# Side-chain replacements in a minibinder against a bacterial globin

The target is a globin family profile domain-containing protein from a Rhodospirillaceae bacterium.

Target sequence: METPDIEFQDEANTLNFQSASDKFYNVLQNDLPEFTQLFTNPEKQHMMFYAALRSIDGLKDNKTKLAVYLRSIGVKHKMLGLTHYHMEIGRNAFEQAIFAGGKDLTHDQRQFYIDSFSQIEKNMGF

Starting minibinder: MLQEKADKALENYAKKNNISEDDYKFMKQYLDIVVEIVEESSDDDDDDDDDDLKFVLLILLNFIEFYYFFKKLQ

Backbone model:
């Protein structure tokens, strides 16, 4: 696996997606093990989390499309059977993930990702 | 219309990939909701149907990947 030197990225400041993903799934494995027991391919876990974070990041300057995307993610999770309980555990894991991958980010930069997750929960009615 | 273009794209995807009738219905349910969300957020002059279609289809593809992933959890 190749990891780019993230510390070379200046200050538009890029989240370390690998570190965030590793932390996210580590917390989920501990807190919601029934979901992680069925994962047969860690690369697919990583790709799904990574794709979501990259989409949110790529839309940070387009509030209308970001709102549409976050609403669509909420609908997806509801249709797939995720409950308020699942999303609360997921939120805790996500917050820890953003801290782990966002050590070089400002508070406001990390909060952007955390608020995006909270908006997904609000769109689901939680 | 965005809905008609999105429906045709899903039909073509389903034929190419031999998607079961039950899976198709589930994907169609999601697609209809996403199109409604996109149409609610569109300004008449700022959004091209082709740009909205690309956005809808990216969202749909993500759903399809997730759907089959979660199907394996059951």
């Amino acid at each position: 696996m190749e990891t780019p030197d993230i510390e070379f990225q200046d200050e538009a400041n890029t989240l370390n997606f690998q570190s965030a993903s590793d932390k996210f799934y580590n917390v989920l494995q501990n807190d919601l093990p029934e979901f992680t027991q069925l994962f047969t391919n860690p690369e697919k876990q990583h790709m799904m989390f990574y794709a979501a974070l990259r989409s949110i990041d790529g839309l940070k300057d387009n509030k209308t499309k970001l709102a549409v995307y976050l609403r669509s993610i909420g609908v997806k999770h509801k249709m797939l059977g995720l409950t308020h309980y699942h999303m609360e555990i997921g939120r805790n894991a996500f917050e820890q993930a953003i801290f782990a991958g966002g050590k070089d980010l400002t508070h406001d930069q990390r909060q952007f990702y955390i608020d995006s997750f909270s908006q997904i929960e609000k769109n689901m009615g939680f | 219309m965005l809905q008609e273009k999105a429906d045709k794209a899903l039909e073509n995807y389903a034929k190419k990939n031999n998607i079961s009738e039950d899976d198709y219905k589930f994907m169609k349910q999601y697609l209809d909701i996403v199109v409604e969300i996109v149409e609610e957020s569109s300004d008449d002059d700022d959004d091209d149907d082709d740009d909205d279609l690309k956005f809808v289809l990216l969202i749909l593809l993500n759903f399809i990947e997730f759907y089959y992933f979660f199907k394996k959890l059951q």

All structures and binding effects described here are computed, not measured.

## Helix 3 of the binder

With F66V, the mutant comes out far behind the starting design, our baseline, in the prediction. The binder's F66 packs against target M48, K76 and L80, whereas the valine mutant cannot be placed reliably on the target. Valine is probably too short to fill the ring's space.

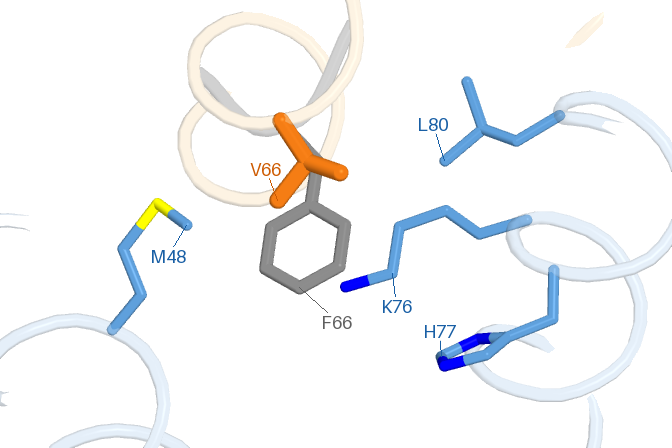
F66V beside target M48, K76, H77 and L80, with the old side chain gray, the new one orange and target residues blue. Here and below, any dashes link polar atoms that lie close in one sampled model; the text goes by what most predictions agree on, which may be fewer bonds.

F69Y and L73E together sharply decrease predicted affinity. The tyrosine keeps target M48 but trades F39 for K44, and the glutamate gives up the leucine's contact with target L38. A charge is a poor partner for that greasy side chain, though either replacement could be responsible.

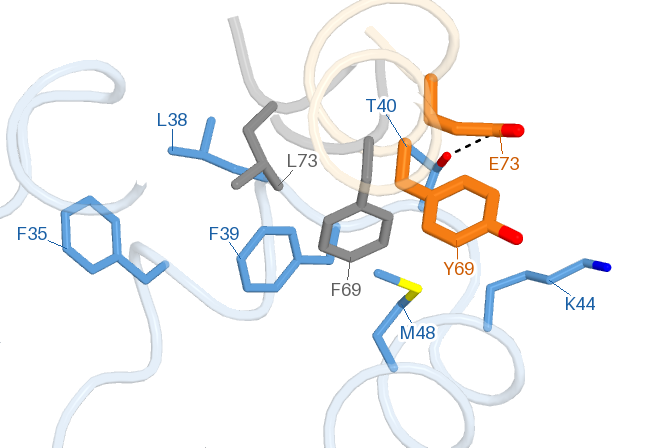
F69Y and L73E with target F35, L38, F39, T40, K44 and M48.

F63Y makes the modelled interaction much weaker. The binder's F63 lies against target K76 and M79, and adding just a hydroxyl leaves the binding pose uncertain. The site may lack room, or a partner, for a polar group.

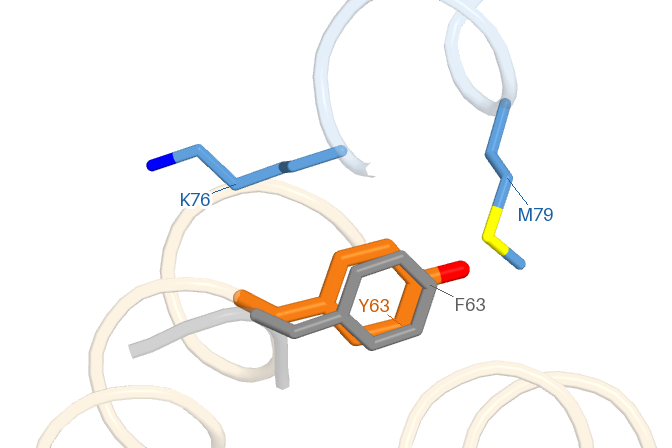
F63Y with target K76 and M79.

N62Q increases predicted affinity. The asparagine hydrogen-bonds to target K76, while the glutamine instead bonds to target S55 and Y69 and rests against the Y69 ring. Its extra methylene plausibly brings the amide within reach of these partners. The binder's F26 also picks up target L80, and this mutant becomes the baseline.

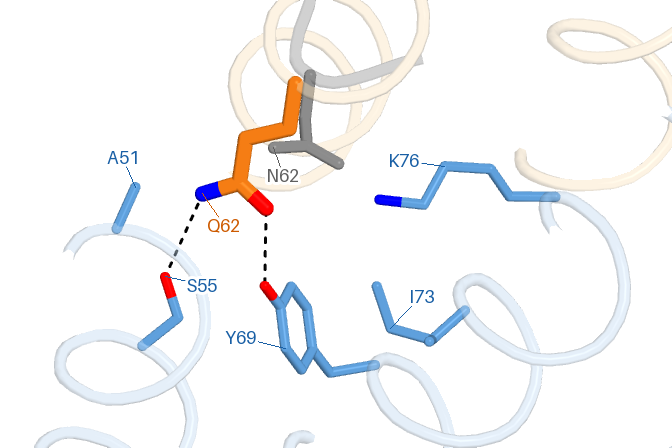
N62Q with target A51, S55, Y69, I73 and K76.

## Helices 2 and 3 along the target's S72 helix

V34A, in helix 2, is expected to hurt badly. The valine only grazes target S72, so its contacts do little to explain why the alanine mutant has no dependable pose. It may support the packing of the binder's own helices.

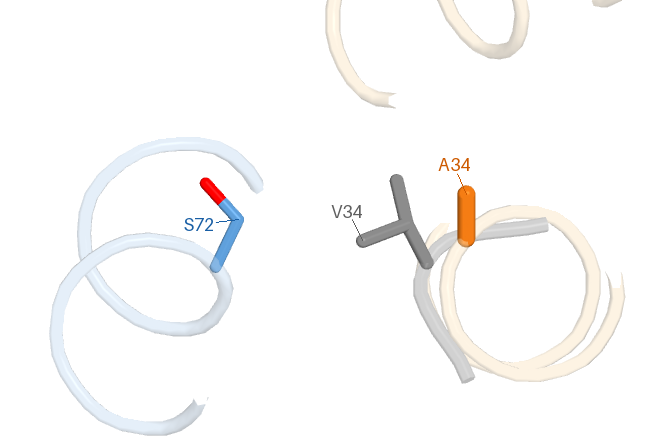
V34A with target S72.

The helix 3 pair L61M and F70M comes out ahead in the prediction. Neither residue at binder position 61 touches the target consistently. In this baseline F70 contacts target F35, L38 and L82, of which M70 keeps only L38, but the binder's F63 gains target L80 and its F66 gains L82. A flexible methionine may let the neighboring rings settle, although the replacements' contributions cannot be separated. Both join the baseline.

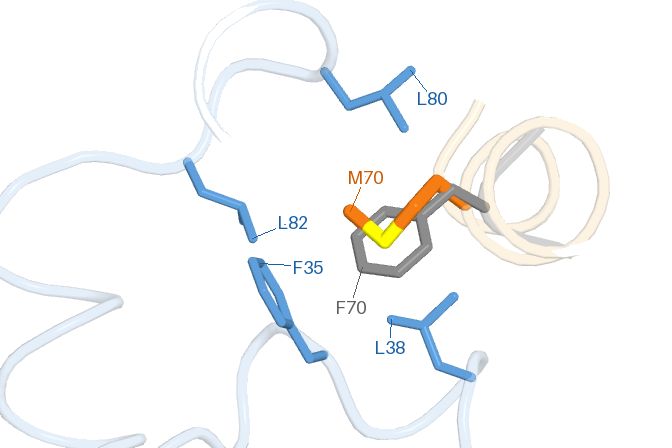
F70M with target F35, L38, L80 and L82.

Combining I37M in helix 2 with L58M in helix 3 leaves predicted affinity about the same. Binder position 37 keeps target R71 and swaps V68 for S72, while M58 packs on target S55 and Y69, where leucine merely brushed S55. The salt bridge from binder E40 to target R71 disappears, so gains and losses may cancel. The baseline stays.

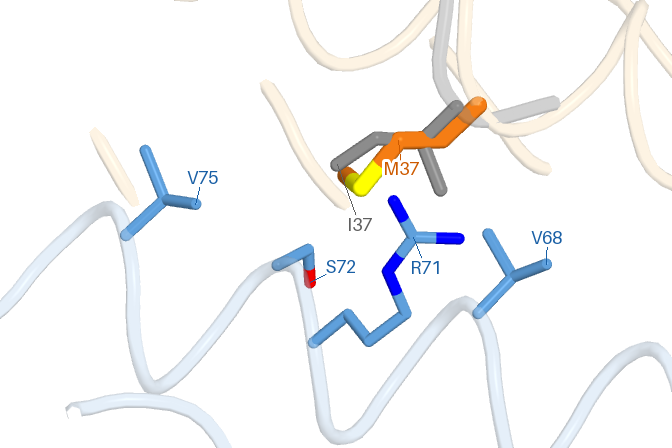
I37M with target V68, R71, S72 and V75.

Pairing F26V in helix 2 with L58M also draws level in the prediction. The F26 ring covers target M79 and L80, whereas valine hardly reaches M79. M58 again finds target Y69, and the binder's E65, F69 and M70 add contacts that might offset the missing ring. Neither replacement is kept.

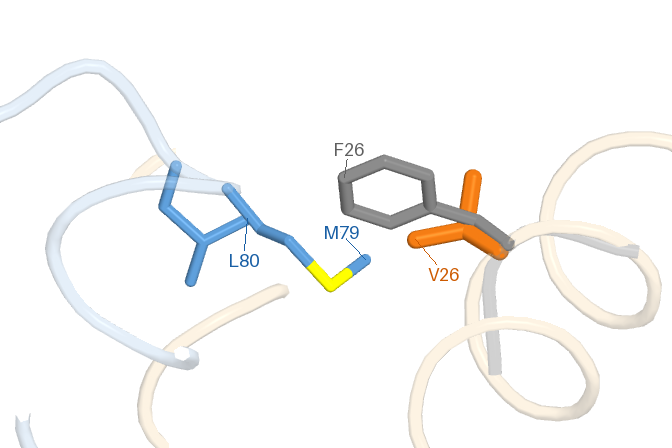
F26V with target M79 and L80.

F63D with E65Y, both in helix 3, greatly weakens the modelled interaction, and no trustworthy pose emerges. The binder's E65 only skims target K44 and M48, but its F63 packs on K76 and L80. Aspartate could in principle pair with the lysine, yet it removes a broad nonpolar surface. That fits the F63Y result, though E65Y may contribute too.

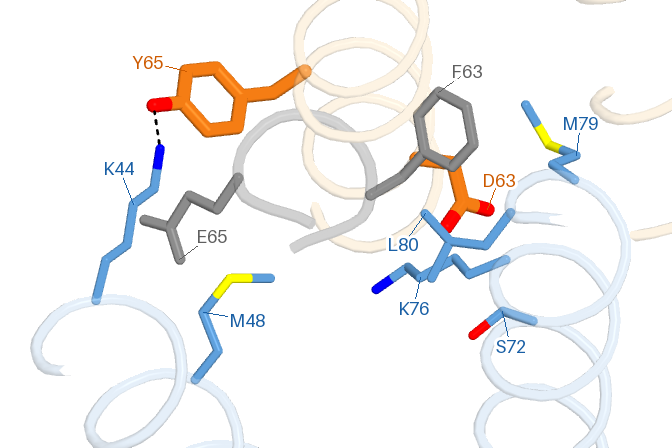
F63D and E65Y with target K44, M48, S72, K76, M79 and L80.

When I37A is combined with F66Y, predicted affinity decreases. The alanine retains target R71 but loses V68. The tyrosine preserves most of the ring's packing and hydrogen-bonds to target H77, but lets go of L82. The cost could come from lost nonpolar contact at either position or from burying a hydroxyl, so a new hydrogen bond is no guarantee of improvement.

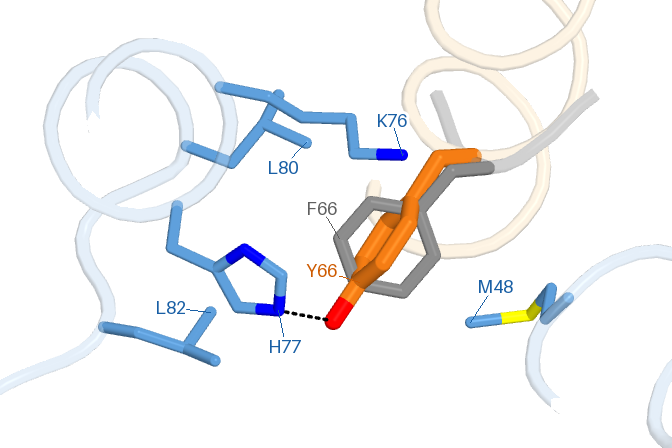
F66Y with target M48, K76, H77, L80 and L82.

V34G falls far behind in the prediction. As with alanine, the pose becomes uncertain, which is hard to blame on a glancing contact with target S72. Glycine removes the side chain and favors helices poorly, again suggesting a structural role for the valine.

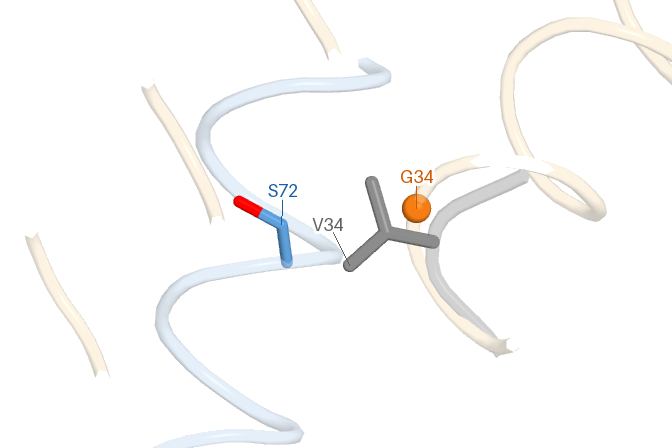
V34G with target S72, the mutant laid onto the earlier design's pose.

D52N and I59E, in helix 3, are together expected to hurt. The binder's D52 was only faintly in touch with target K65, and asparagine has no stable contact. E59 keeps the isoleucine's packing on target Y69 and S72, adding a hydrogen bond to S72 and a salt bridge to K76. However, binder F55 loses target L59 and K65, and binder Q62 bonds to K76 in place of S55. The new polar contacts may not repay the cost of burying a charge and disturbing its neighbors.

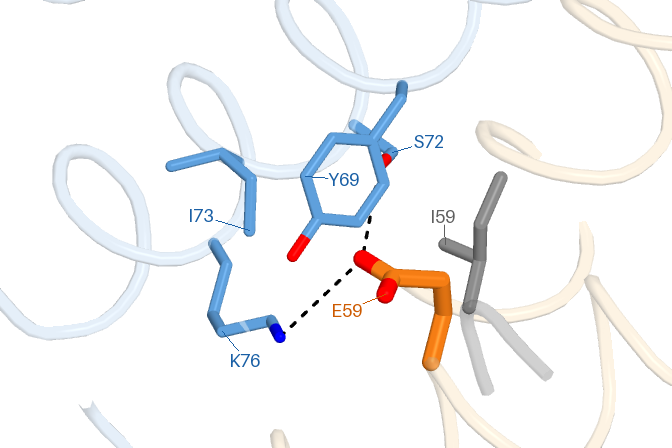
I59E with target Y69, S72, I73 and K76.

F26V plus S41A, both in helix 2, makes no real difference to the modelled interaction and is not adopted. Valine again gives up most of the contact with target M79 and L80, while alanine, like serine, just brushes target T64 and V68. Binder M70 gains target L80 and L82, and binder F69 loses L38. The F26 ring appears dispensable in both mutants that lack it.

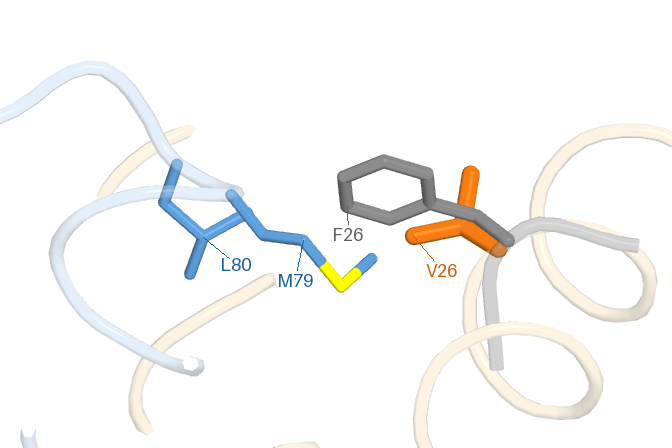
F26V with target M79 and L80.

With V34S and F66I, predicted affinity drops steeply and the pose is unresolved. The mutant lacks both the valine near target S72 and the ring nestled among target M48, K76, H77, L80 and L82. Isoleucine is hydrophobic but cannot mimic a flat ring. Since shrinking either position alone was already costly, both may contribute.

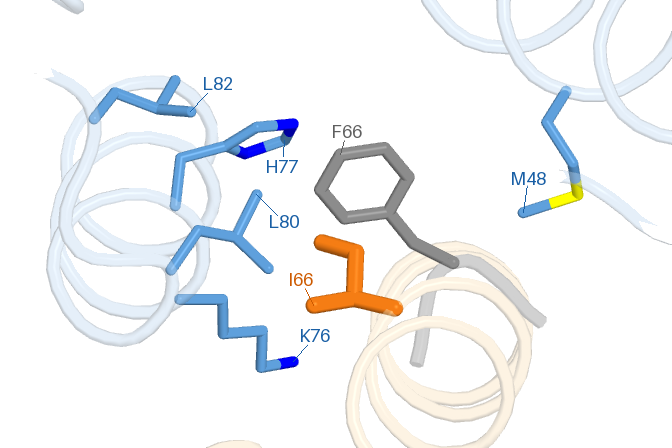
F66I with target M48, K76, H77, L80 and L82.

Y30V, in helix 2, makes the modelled interaction far weaker. The tyrosine hydrogen-bonds to the backbone of target S72 and lies across V75, K76 and M79. Valine has neither the hydroxyl nor the reach, which probably explains why the mutant finds no convincing pose.

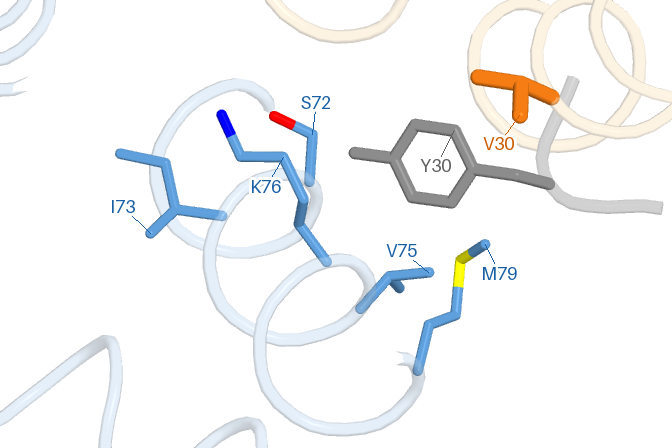
Y30V with target S72, I73, V75, K76 and M79.

## The rim near target R71, L38 and K65

I37M alone leaves predicted affinity essentially unchanged. Methionine again keeps target R71 and shifts from V68 to S72, and binder E40 again loses its salt bridge, while binder M70 gains target L80 and L82. Either sizeable aliphatic residue seems acceptable here, and the baseline keeps isoleucine.

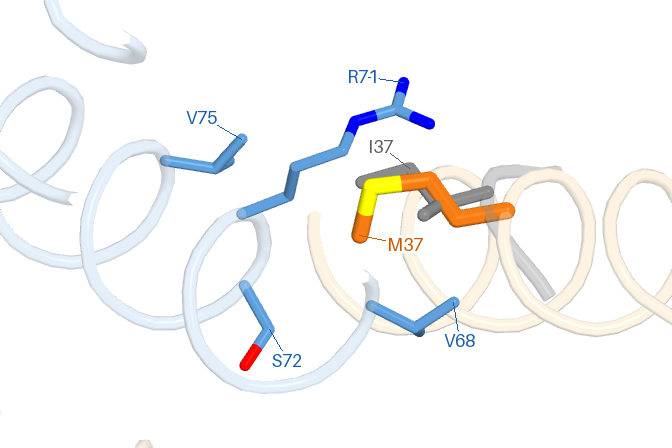
I37M with target V68, R71, S72 and V75.

F69R and K72R, near the end of helix 3, finish even with the baseline in the prediction and are not carried forward. The binder's R69 preserves the ring's packing on target L38 and M48 and adds hydrogen bonds to the backbone of L38 and T40. Its R72 only grazes target Q37, where lysine also skimmed L38, T40 and N41. At position 69, arginine's long stem may substitute for the ring while its tip finds polar partners.

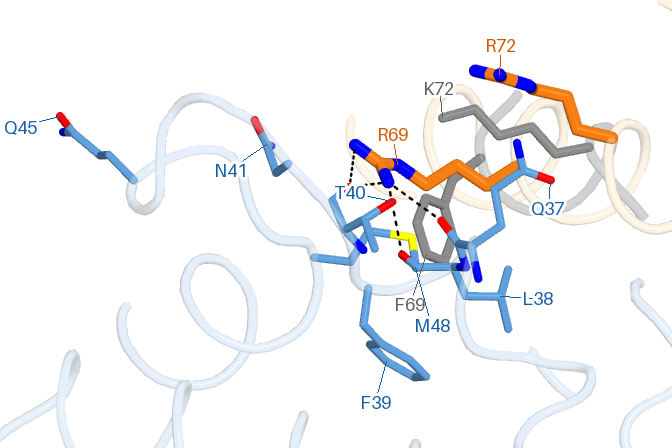
F69R and K72R with target Q37, L38, F39, T40, N41, Q45 and M48.

E40I in helix 2 with Y67F in helix 3 is expected neither to help nor to hurt, so the baseline holds. Isoleucine forfeits the salt bridge to target R71, and phenylalanine packs on target L80 as tyrosine did. Both the bridge and the hydroxyl look optional, consistent with the I37M mutants losing that bridge at no evident cost.

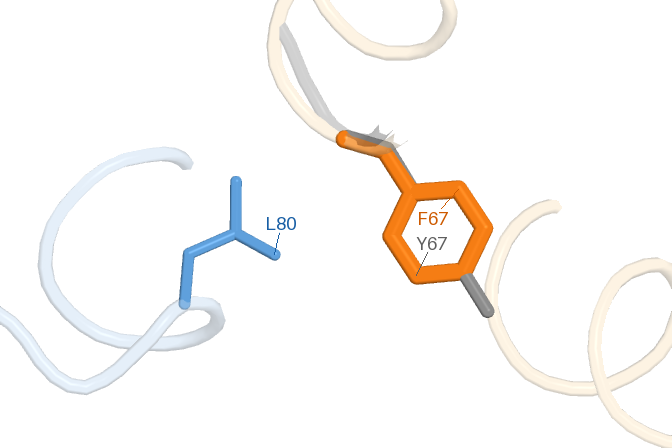
Y67F with target L80.

F55N and I59V, in helix 3, bring a large decrease in predicted affinity. The binder's F55 spans target L59, K65, V68 and Y69, whereas asparagine scarcely meets K65. Valine retains target Y69 and S72, so the lost ring is the likelier cause, though it is not tested alone. Binder Q62 also loses its bond to target S55 and its packing on Y69. New salt bridges from binder D48 and D51 to target K65 do not make up the difference.

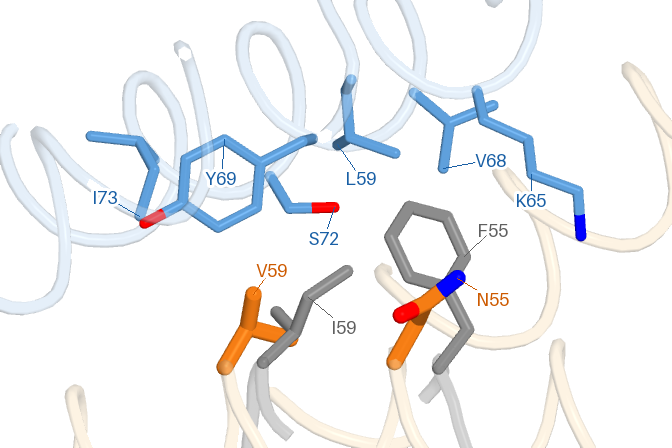
F55N and I59V with target L59, K65, V68, Y69, S72 and I73.

## The whole interface

The best design carries L61M, N62Q and F70M. It comes out far ahead of the start in the prediction, with a confidently modelled interface.

Final sequence: MLQEKADKALENYAKKNNISEDDYKFMKQYLDIVVEIVEESSDDDDDDDDDDLKFVLLILMQFIEFYYFMKKLQ

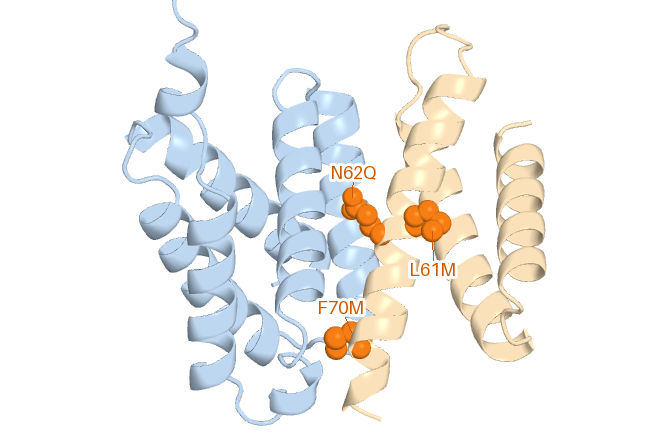
The final complex, with the target pale blue, the binder pale orange and the side chains that differ from the start as orange spheres.

The predictions favor an aromatic core on the binder: Y30 across target V75, K76 and M79 with its hydroxyl on the S72 backbone, F63 against target K76 and L80, and F66 between target M48 and L82. Binder F55 and I59 probably need to stay large and nonpolar beside target Y69, as may binder L73 against target L38. Glutamine is preferred to asparagine at binder position 62, where it reaches target S55 and Y69, and methionines at 61 and 70 are favored as a pair. Binder positions 26, 40, 67 and 69 appear more tolerant, and 37 accepts methionine.

The predictions argue against shrinking the core rings, adding a hydroxyl or charge at binder position 63, and trading nonpolar packing for extra salt bridges. They also favor keeping the binder's V34, however little of the target it touches.